Fitting a minibinder to the heme-degrading monooxygenase HmoB

This site on HmoB mixes aromatic and aliphatic side chains on its strands with charged groups and loops of exposed backbone. A binder has to cover the greasy parts while giving any polar group it buries a partner as good as the water it displaces.

The target sequence is MLSQISFTFGSMPVLLEIIKKHPDRDFRLLQATGDNSKLALFDLSGKPTIFNSPITLETLYSVGNDKFKGILHFESFELGTEDKNLLRKQAKIALDSADHSKMTTGYMFSRPDQTNATILITTWTNAVAIDDWTSSTDFAPLAGYMDHSPRSVYYYEDYRPAE

The starting binder, 86 residues long, is MKIRSIKATVDEEGYVKAKINVDDEEIERSFYIDEMLEAVKKLKKSDYNYDNLTEREIEIVQLLPAFYFQNYEMFIEYLKNKELEQ

This is the structural model for those sequences.
Amino acid sequence: MLSQISFTFGSMPVLLEIIKKHPDRDFRLLQATGDNSKLALFDLSGKPTIFNSPITLETLYSVGNDKFKGILHFESFELGTEDKNLLRKQAKIALDSADHSKMTTGYMFSRPDQTNATILITTWTNAVAIDDWTSSTDFAPLAGYMDHSPRSVYYYEDYRPAE
Amino acid sequence: MKIRSIKATVDEEGYVKAKINVDDEEIERSFYIDEMLEAVKKLKKSDYNYDNLTEREIEIVQLLPAFYFQNYEMFIEYLKNKELEQ
């Protein structure tokens, strides 16, 4: 289990230069499925970040392996204390109940600079498996926060490995 | 309401013009980044009690994560420039 990861966004030339300058780090270079020009670089090394403008994530719970390979499904929830605690309990159940032959990595994070945030990052062998999971009975308690209730601030994005 | 994407421009004063894809429809919104930051600060102080926010403030804060994650470089550049003005 990784205790912390970080990521940032940038252009291909900028992110490739970071990778070249840090051959000792375990990176994942990803592109958004909805916008091929949108690139993210994840550092999975478990070391202090070397990014100029990092988004840092602290691990609360994990399932599966720690490789973060495949199609990456990113979800962000910002909630008040009571709803945040409830969502985190419900997210553990959803992560545990997933088909782990298809969800290869599953992590729940907090953000130290935004304590009301909860981040779910899951990686999958195929995109259909994501839809199956998010439509499942065990995921249904989280879906209420996704319908853009005035009590939630929600975002999601899918990424694939960059060419 | 599910926000799929936000494509935004930001001017020198921090005025955002955004085209937002929501539930298979495209809508347009405009706001100042400082207006968004103040609304978020207000929301956090009340532990996400939305009763203390106006309808406009609620609309703006609900755009925050999509705007942040999809326009990250633009948002960070604005914050850095604001710090230099202090």
């Amino acid at each position: 289990m990784l205790s912390q990861i970080s990521f940032t966004f940038g252009s291909m030339p900028v992110l490739l230069e970071i990778i070249k300058k840090h051959p000792d780090r375990d990176f994942r270079l990803l592109q958004a499925t909805g916008d091929n020009s949108k690139l993210a670089l994840f550092d999975l090394s478990g070391k202090p970040t070397i990014f100029n403008s990092p988004i840092t994530l602290e691990t609360l719970y994990s399932v599966g392996n720690d490789k973060f390979k495949g199609i990456l499904h990113f979800e962000s929830f910002e909630l008040g204390t009571e709803d945040k605690n409830l969502l985190r309990k419900q997210a553990k159940i959803a992560l545990d109940s997933a088909d782990h032959s298809k969800m290869t990595t599953g992590y729940m994070f907090s953000r130290p600079d935004q304590t009301n945030a909860t981040i779910l990052i899951t990686t999958w062998t195929n995109a259909v498996a994501i839809d199956d999971w998010t439509s499942s009975t065990d995921f249904a308690p989280l879906a209420g926060y996704m319908d853009h209730s005035p009590r939630s601030v929600y975002y999601y994005e899918d990424y694939r490995p960059a060419e | 309401m599910k926000i799929r994407s936000i494509k935004a421009t930001v001017d020198e004063e921090g005025y955002v013009k955004a085209k937002i894809n929501v539930d298979d429809e495209e809508i347009e919104r405009s706001f100042y980044i400082d207006e968004m930051l103040e609304a978020v600060k207000k929301l956090k102080k009340s532990d996400y009690n939305y009763d203390n926010l106006t309808e406009r403030e609620i609309e703006i804060v609900q755009l925050l994560p999509a705007f942040y994650f999809q326009n990250y470089e633009m948002f960070i550049e604005y914050l850095k420039n604001k710090e230099l003005e202090q």

All structures and outcomes here are computed, so each shift in binding is a prediction and not a measurement. Changes always refer to binder residues, and each candidate is built on the running best and compared with it.

The first candidate is M1->L/K2->F/Q70->Y. At the binder's tip, M1 contacts the target's H148, and K2 grazes M146 and D147. Q70, in the second helix, lies on the target's Y155 and hydrogen-bonds to E157 and, through its own backbone, to K38. The short version: likely worse binding. F2 settles against the target's M146 and Y154, but L1 makes little contact and Y70 only leans on K38. Lost hydrogen bonds may outweigh the added packing, and the starting design stays.

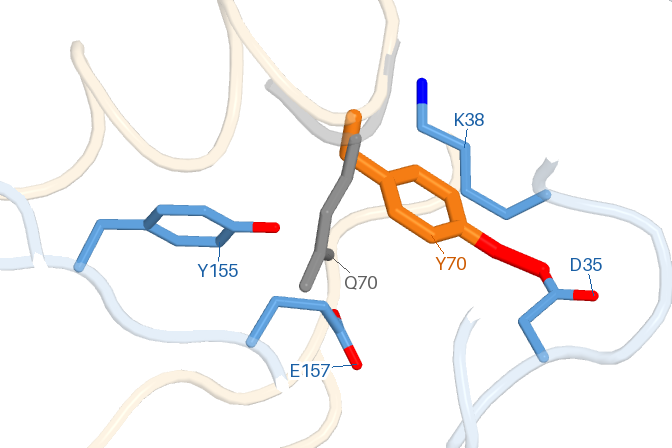
Q70->Y with target D35, K38, Y155 and E157; in close-ups the old side chain is gray, the new one orange and the target's residues blue. These views use one predicted model apiece and draw its polar contacts as dashes; the description keeps to bonds found in a majority of the models.

Next is R4->Y/Q62->K/Q70->E. R4, in the first strand, rests on the target's Y156. Q62, in the second helix, touches P150 and bonds to the S149 backbone, while Q70 bridges K38 and E157. The takeaway is that predicted binding deteriorates. Y4 finds no steady partner, and K62 bonds to target backbone but leaves P150. E70 forms a salt bridge with the target's K38 yet sits near the like-charged E157, so repulsion may contribute. The set is dropped.

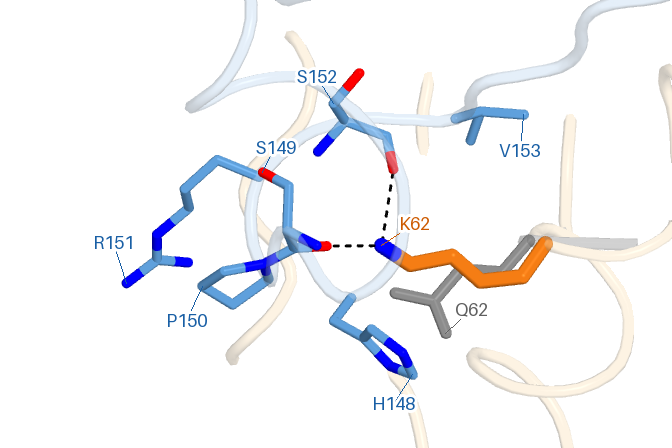
Q62->K with the target's H148 through V153.

F69->Y alters a second-helix ring nestled among the target's F9, I55, F74 and Y155. Binding is expected to stay level with the running best. Y69 keeps that packing and adds a hydrogen bond to the target's R111, which may only repay the cost of taking the hydroxyl out of water. The change is not kept.

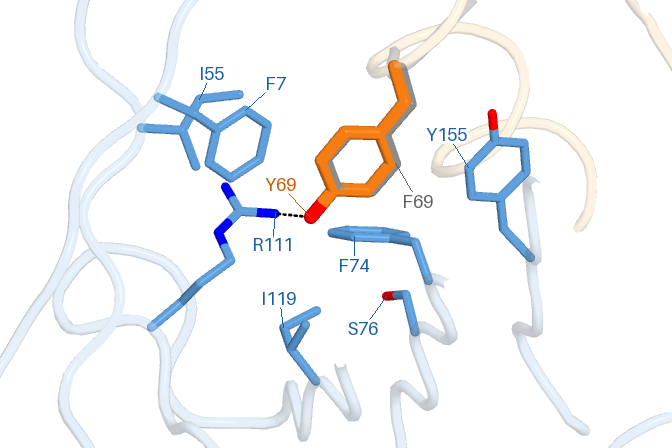
F69->Y with target F7, I55, F74, R111 and Y155.

Y48->V/P65->W/F69->I changes both a loop and the second helix. Y48, in the loop, bonds to the target's E78 and lies across E78, L79, G80 and N116. P65 sits on V153 and Y155, and F69 fills the aromatic patch. With these applied, binding is presumably much reduced, and they are discarded. No reliable bound arrangement emerges, so removing two rings and crowding position 65 are only plausible causes.

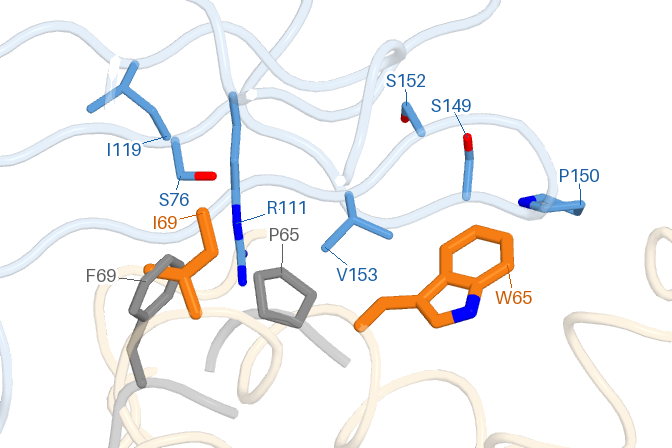
F69->I and P65->W with target S76, R111, I119, P150 and V153.

Q70->R replaces only the glutamine that spans the target's K38, Y155 and E157. Against the running best, the prediction is far worse. R70 gains a salt bridge to the target's E157 and a bond to the Y156 backbone, but the K38 bond disappears, and the binder's D47 loses its hold on G80 and its bonds to T81. The long, positive side chain may shift the whole binder. Glutamine stays.

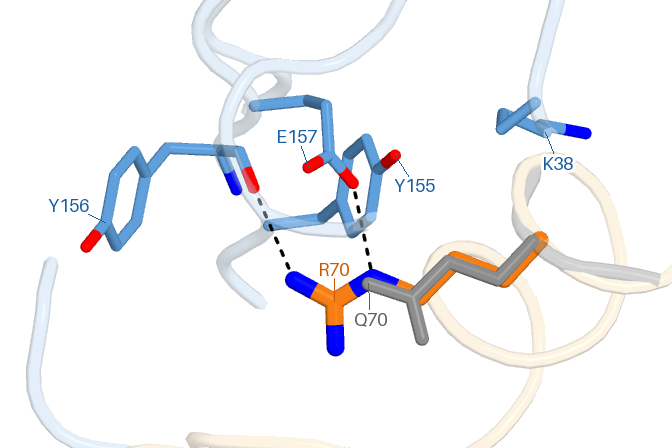
Q70->R with target K38, Y155, Y156 and E157.

In Y50->F/F69->Y/Q70->H, the loop residue Y50 starts against the target's R151, F69 in the aromatic patch, and Q70 between K38 and E157. Predicted affinity is about unchanged. F50 spreads over the target's P150, R151 and S152, and Y69 adds contacts with F7, R111 and K38. H70 stays on Y155 but makes neither of glutamine's bonds. Gains and losses may cancel, and the set is not adopted.

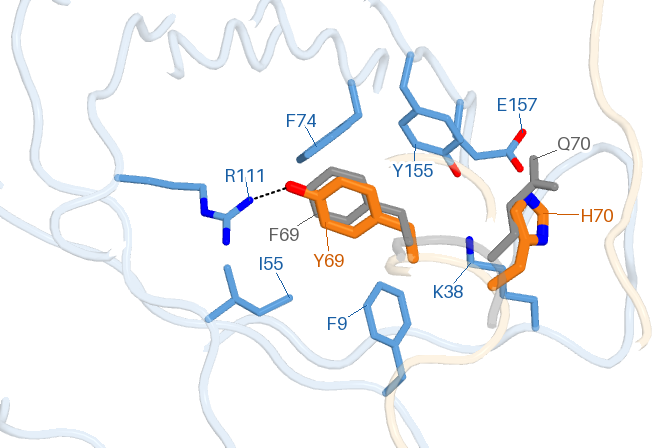
F69->Y and Q70->H with target F9, K38, R111, Y155 and E157.

Y50->F alone removes the hydroxyl from the ring lying on the target's R151. In short, better binding is likely. F50 covers the target's P150, R151 and S152, and the binder's K44 now packs against Q114. The hydroxyl had no hydrogen bond to the target, so removing it probably lets the ring settle closer at little cost. This becomes the running best.

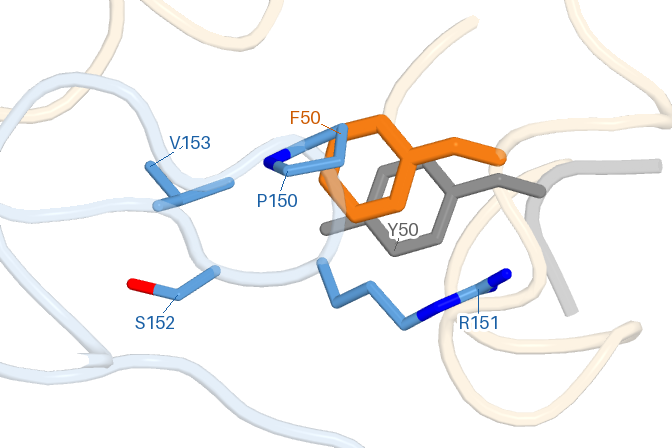
Y50->F with target P150, R151, S152 and V153.

The next candidate is K44->R/Y48->R/Q62->N. K44, in the first helix, touches the target's Q114. Y48 bonds to E78 and Q114 while covering the neighboring loop, and Q62 now only brushes S149, S152 and V153. Here the modelled binding deteriorates sharply, so the set is dropped. R44 bonds to the target's Q114, R48 forms a salt bridge with E78, and N62 touches P150. These contacts look reasonable and do not explain the decline.

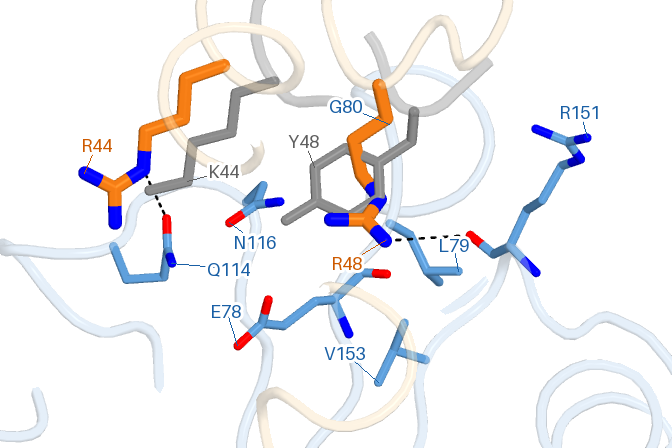
Y48->R and K44->R with target E78, L79, G80, Q114 and N116.

M1->A/Y68->M/E73->N involves M1, barely in reach of the target's D147 and H148, and two second-helix residues. Y68 lies on the target's I55 and bonds to R111, and E73 lies on F9. Binding is expected to match the running best, which stays in place. M68 only skims the target's R111, but A1 bonds to H148 and N73 to the F9 backbone, perhaps compensating.

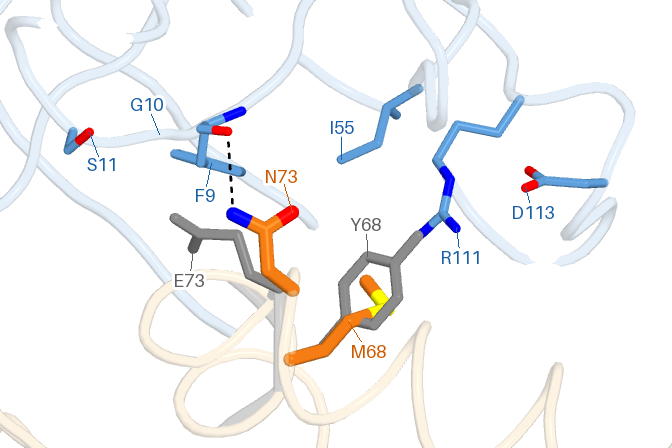
E73->N and Y68->M with target F9, G10, I55 and R111.

Q70->R is now tried on the F50 design, where Q70 rests on the target's Y155 and bonds through its backbone to K38. Binding is presumably greatly weakened, and no trustworthy complex emerges to inspect. The agreement with the earlier result suggests that arginine suits this spot poorly, perhaps because of its length and the nearby positive K38. It is not kept.

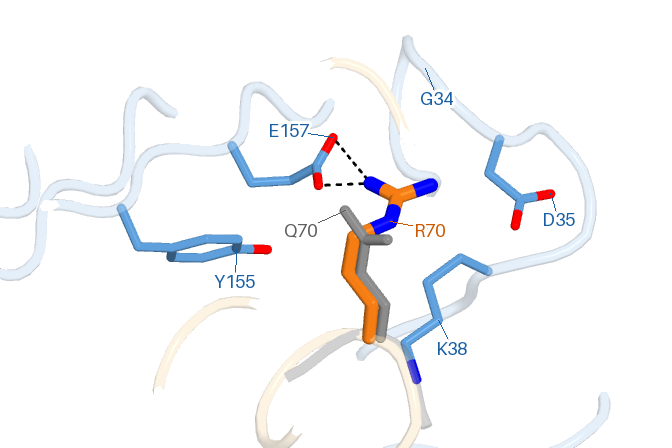
Q70->R with target D35, K38, Y155 and E157.

F69->Y also returns on the F50 design, with the old ring again among the target's F9, I55, F74 and Y155. The computed result is roughly equivalent to the running best. Y69 adds packing on the target's F7 and a bond to R111, but burying the hydroxyl again seems to cost what it earns. F69 stays for this round.

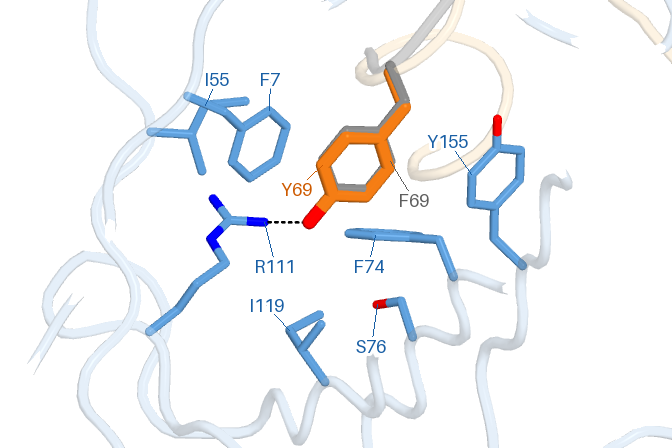
F69->Y with target F7, I55, F74, S76, R111 and Y155.

F50->N/A66->M/E73->W replaces the ring over the target's P150 to S152, a second-helix alanine on Y155, and the glutamate on F9. Predicted affinity is greatly reduced. N50 retains only the target's P150, M66 still meets Y155, and W73 reaches F9 and S53. Losing the ring probably hurts, and the larger helix residues may add crowding. None is carried forward.

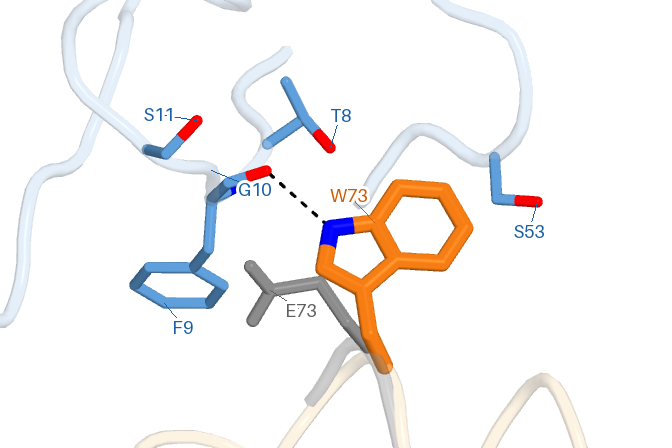
E73->W with target T8, F9, G10, S11 and S53.

F50->S changes only that ring on the target's P150, R151 and S152. Put briefly, binding is likely worse. S50 touches only the target's P150, and a new contact there from the binder's I58 evidently does not compensate. Serine, like asparagine, seems too small and polar to cover this loop, so F50 stays.

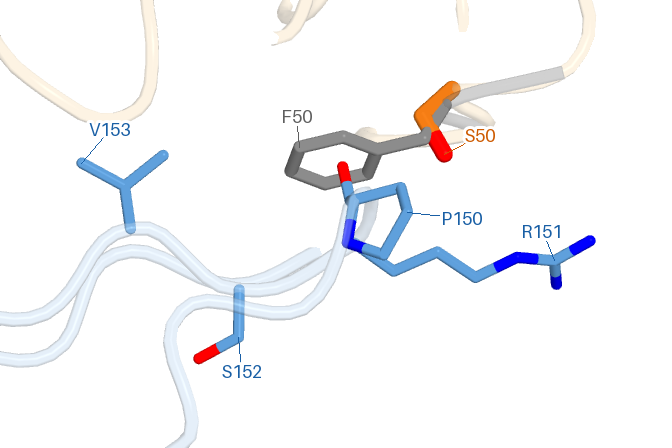
F50->S with target P150, R151, S152 and V153.

In M1->R/L64->V/F69->Y, M1 starts at the edge of the target's D147 and H148, the second helix's L64 grazes E78, and F69 occupies the aromatic patch. The upshot is that predicted binding improves. R1 barely meets the target, V64 makes no lasting contact, and Y69 adds the target's F7 and R111. The binder's R4 gains a bond to Y156 and its E73 a salt bridge to K38, while Y68 loses its R111 bond. F69->Y alone made little difference, so the combination may subtly reseat the binder. It becomes the running best.

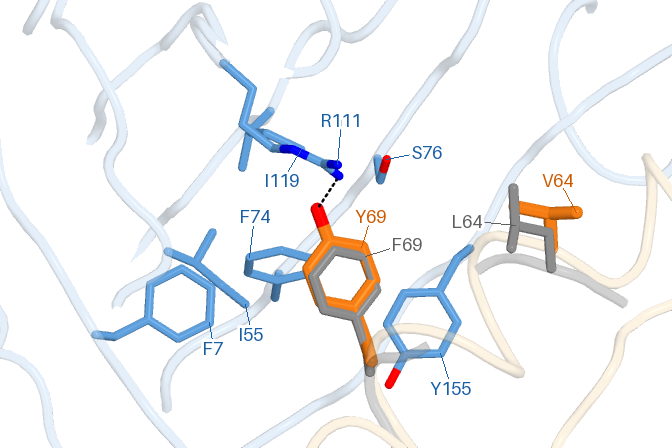
F69->Y and L64->V with target F7, I55, F74, R111 and Y155.

K44->R/Y48->W/A66->N follows. K44 touches the target's Q114, Y48 bonds to E78 and Q114, and A66 sits on Y155. Binding is expected to fall far below the running best, which is retained. W48 covers the same target loop and bonds to the E78 backbone, but loses the Q114 bond. R44 hardly reaches Q114, and N66 stays on Y155. Tyrosine's particular geometry may matter, although both candidates with R48 or W48 also carry R44.

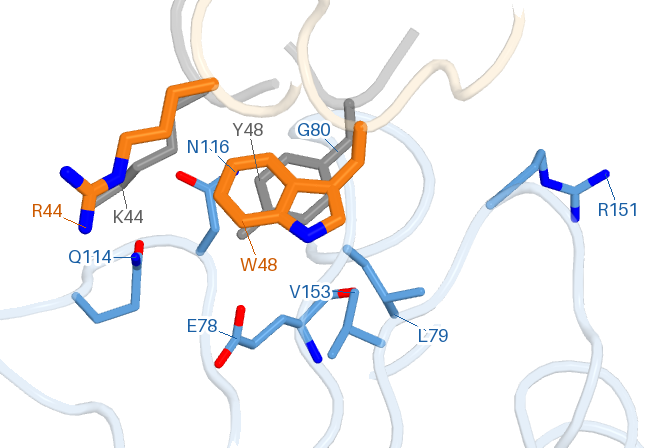
Y48->W and K44->R with target E78, L79, G80, Q114 and N116.

R1->M restores the original first residue in place of an arginine that skims the target's D147. Binding is presumably maintained. M1 makes only glancing contact with the target's H148, which suggests that the tip contributes little and that arginine was not the main source of the earlier gain. R1 is retained.

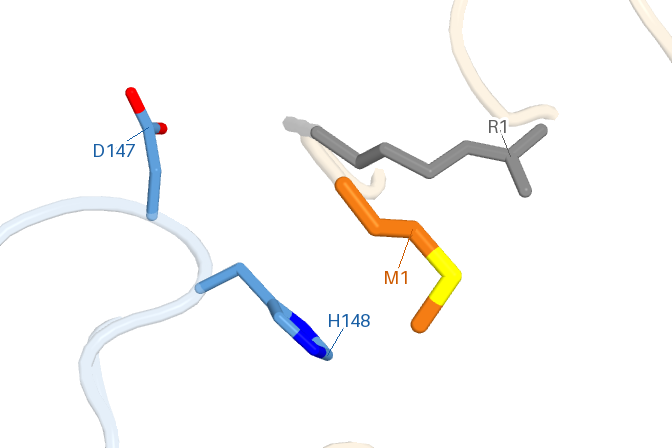
R1->M with target D147 and H148.

Y68->R replaces the ring lying on the target's I55 and R111. The model ranks it far worse than the running best. R68 forms a salt bridge with the target's E78, but leaves I55 and puts a positive charge beside R111. The binder's R4, Y48 and Q70 also lose hydrogen bonds. Neutral methionine was tolerated here in combination, so charge is a likelier culprit than ring loss alone. Y68 stays.

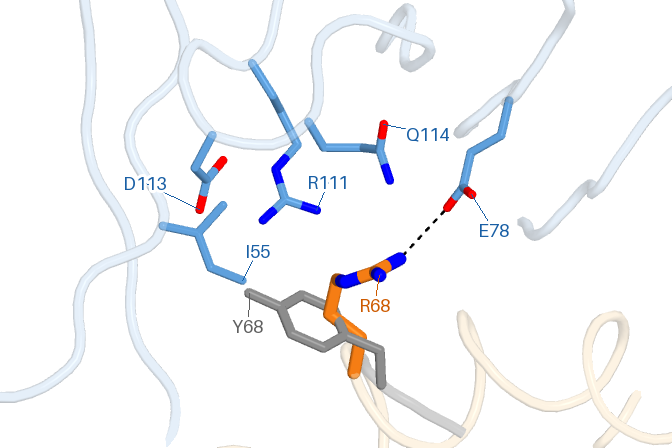
Y68->R with target I55, E78, R111, D113 and Q114.

P65->M exchanges the compact proline on the target's V153 and Y155 for a flexible chain. Predicted affinity is reduced. M65 keeps both contacts and reaches the target's E78, and the binder's Y68 regains its R111 bond, but Y48 loses its bond to Q114. Extra bulk may disturb a close fit, which would also be consistent with the W65 candidate. Proline stays.

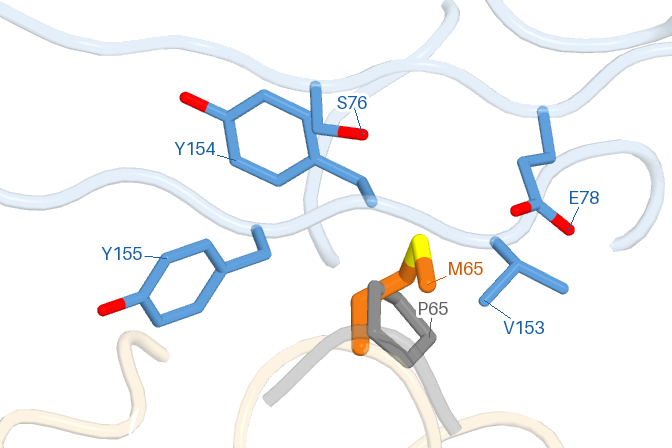
P65->M with target S76, E78, V153, Y154 and Y155.

The best design overall carries M1->R/Y50->F/L64->V/F69->Y. It has a confidently modelled interface and is predicted to bind better than the start.

Its sequence is RKIRSIKATVDEEGYVKAKINVDDEEIERSFYIDEMLEAVKKLKKSDYNFDNLTEREIEIVQLVPAFYYQNYEMFIEYLKNKELEQ

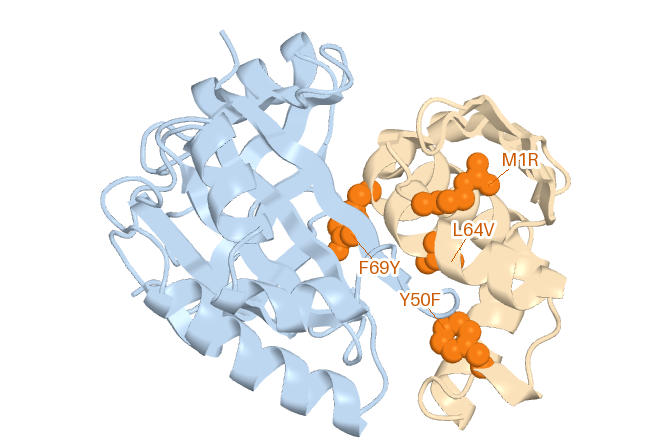
The final complex, with the target pale blue, the binder pale orange and side chains that differ from the start as orange spheres.

The predictions favor a binder whose second helix lays aromatic rings on the target's hydrophobic strands. Binder position 69 takes phenylalanine or tyrosine against the target's F9, I55, F74 and Y155. Y68 and the untested Y72 extend the cover over I55, and E73 pairs with K38 at the edge. Compact residues appear to suit positions 65 and 66 over the target's Y155, though 66 was only changed in combination. At 70, neutral glutamine is favored between the target's oppositely charged K38 and E157.

In the binder's loop, the predictions favor phenylalanine at 50 against the target's R151. They also support keeping Y48, which bonds to the target's E78 and Q114, beside the untested D47 on T81. Position 1 appears permissive. They argue against arginine at 68 or 70, small polar residues at 50 and added bulk at 65. On this target, a new salt bridge is not enough to improve predicted binding when it comes with a nearby like charge or the loss of existing contacts.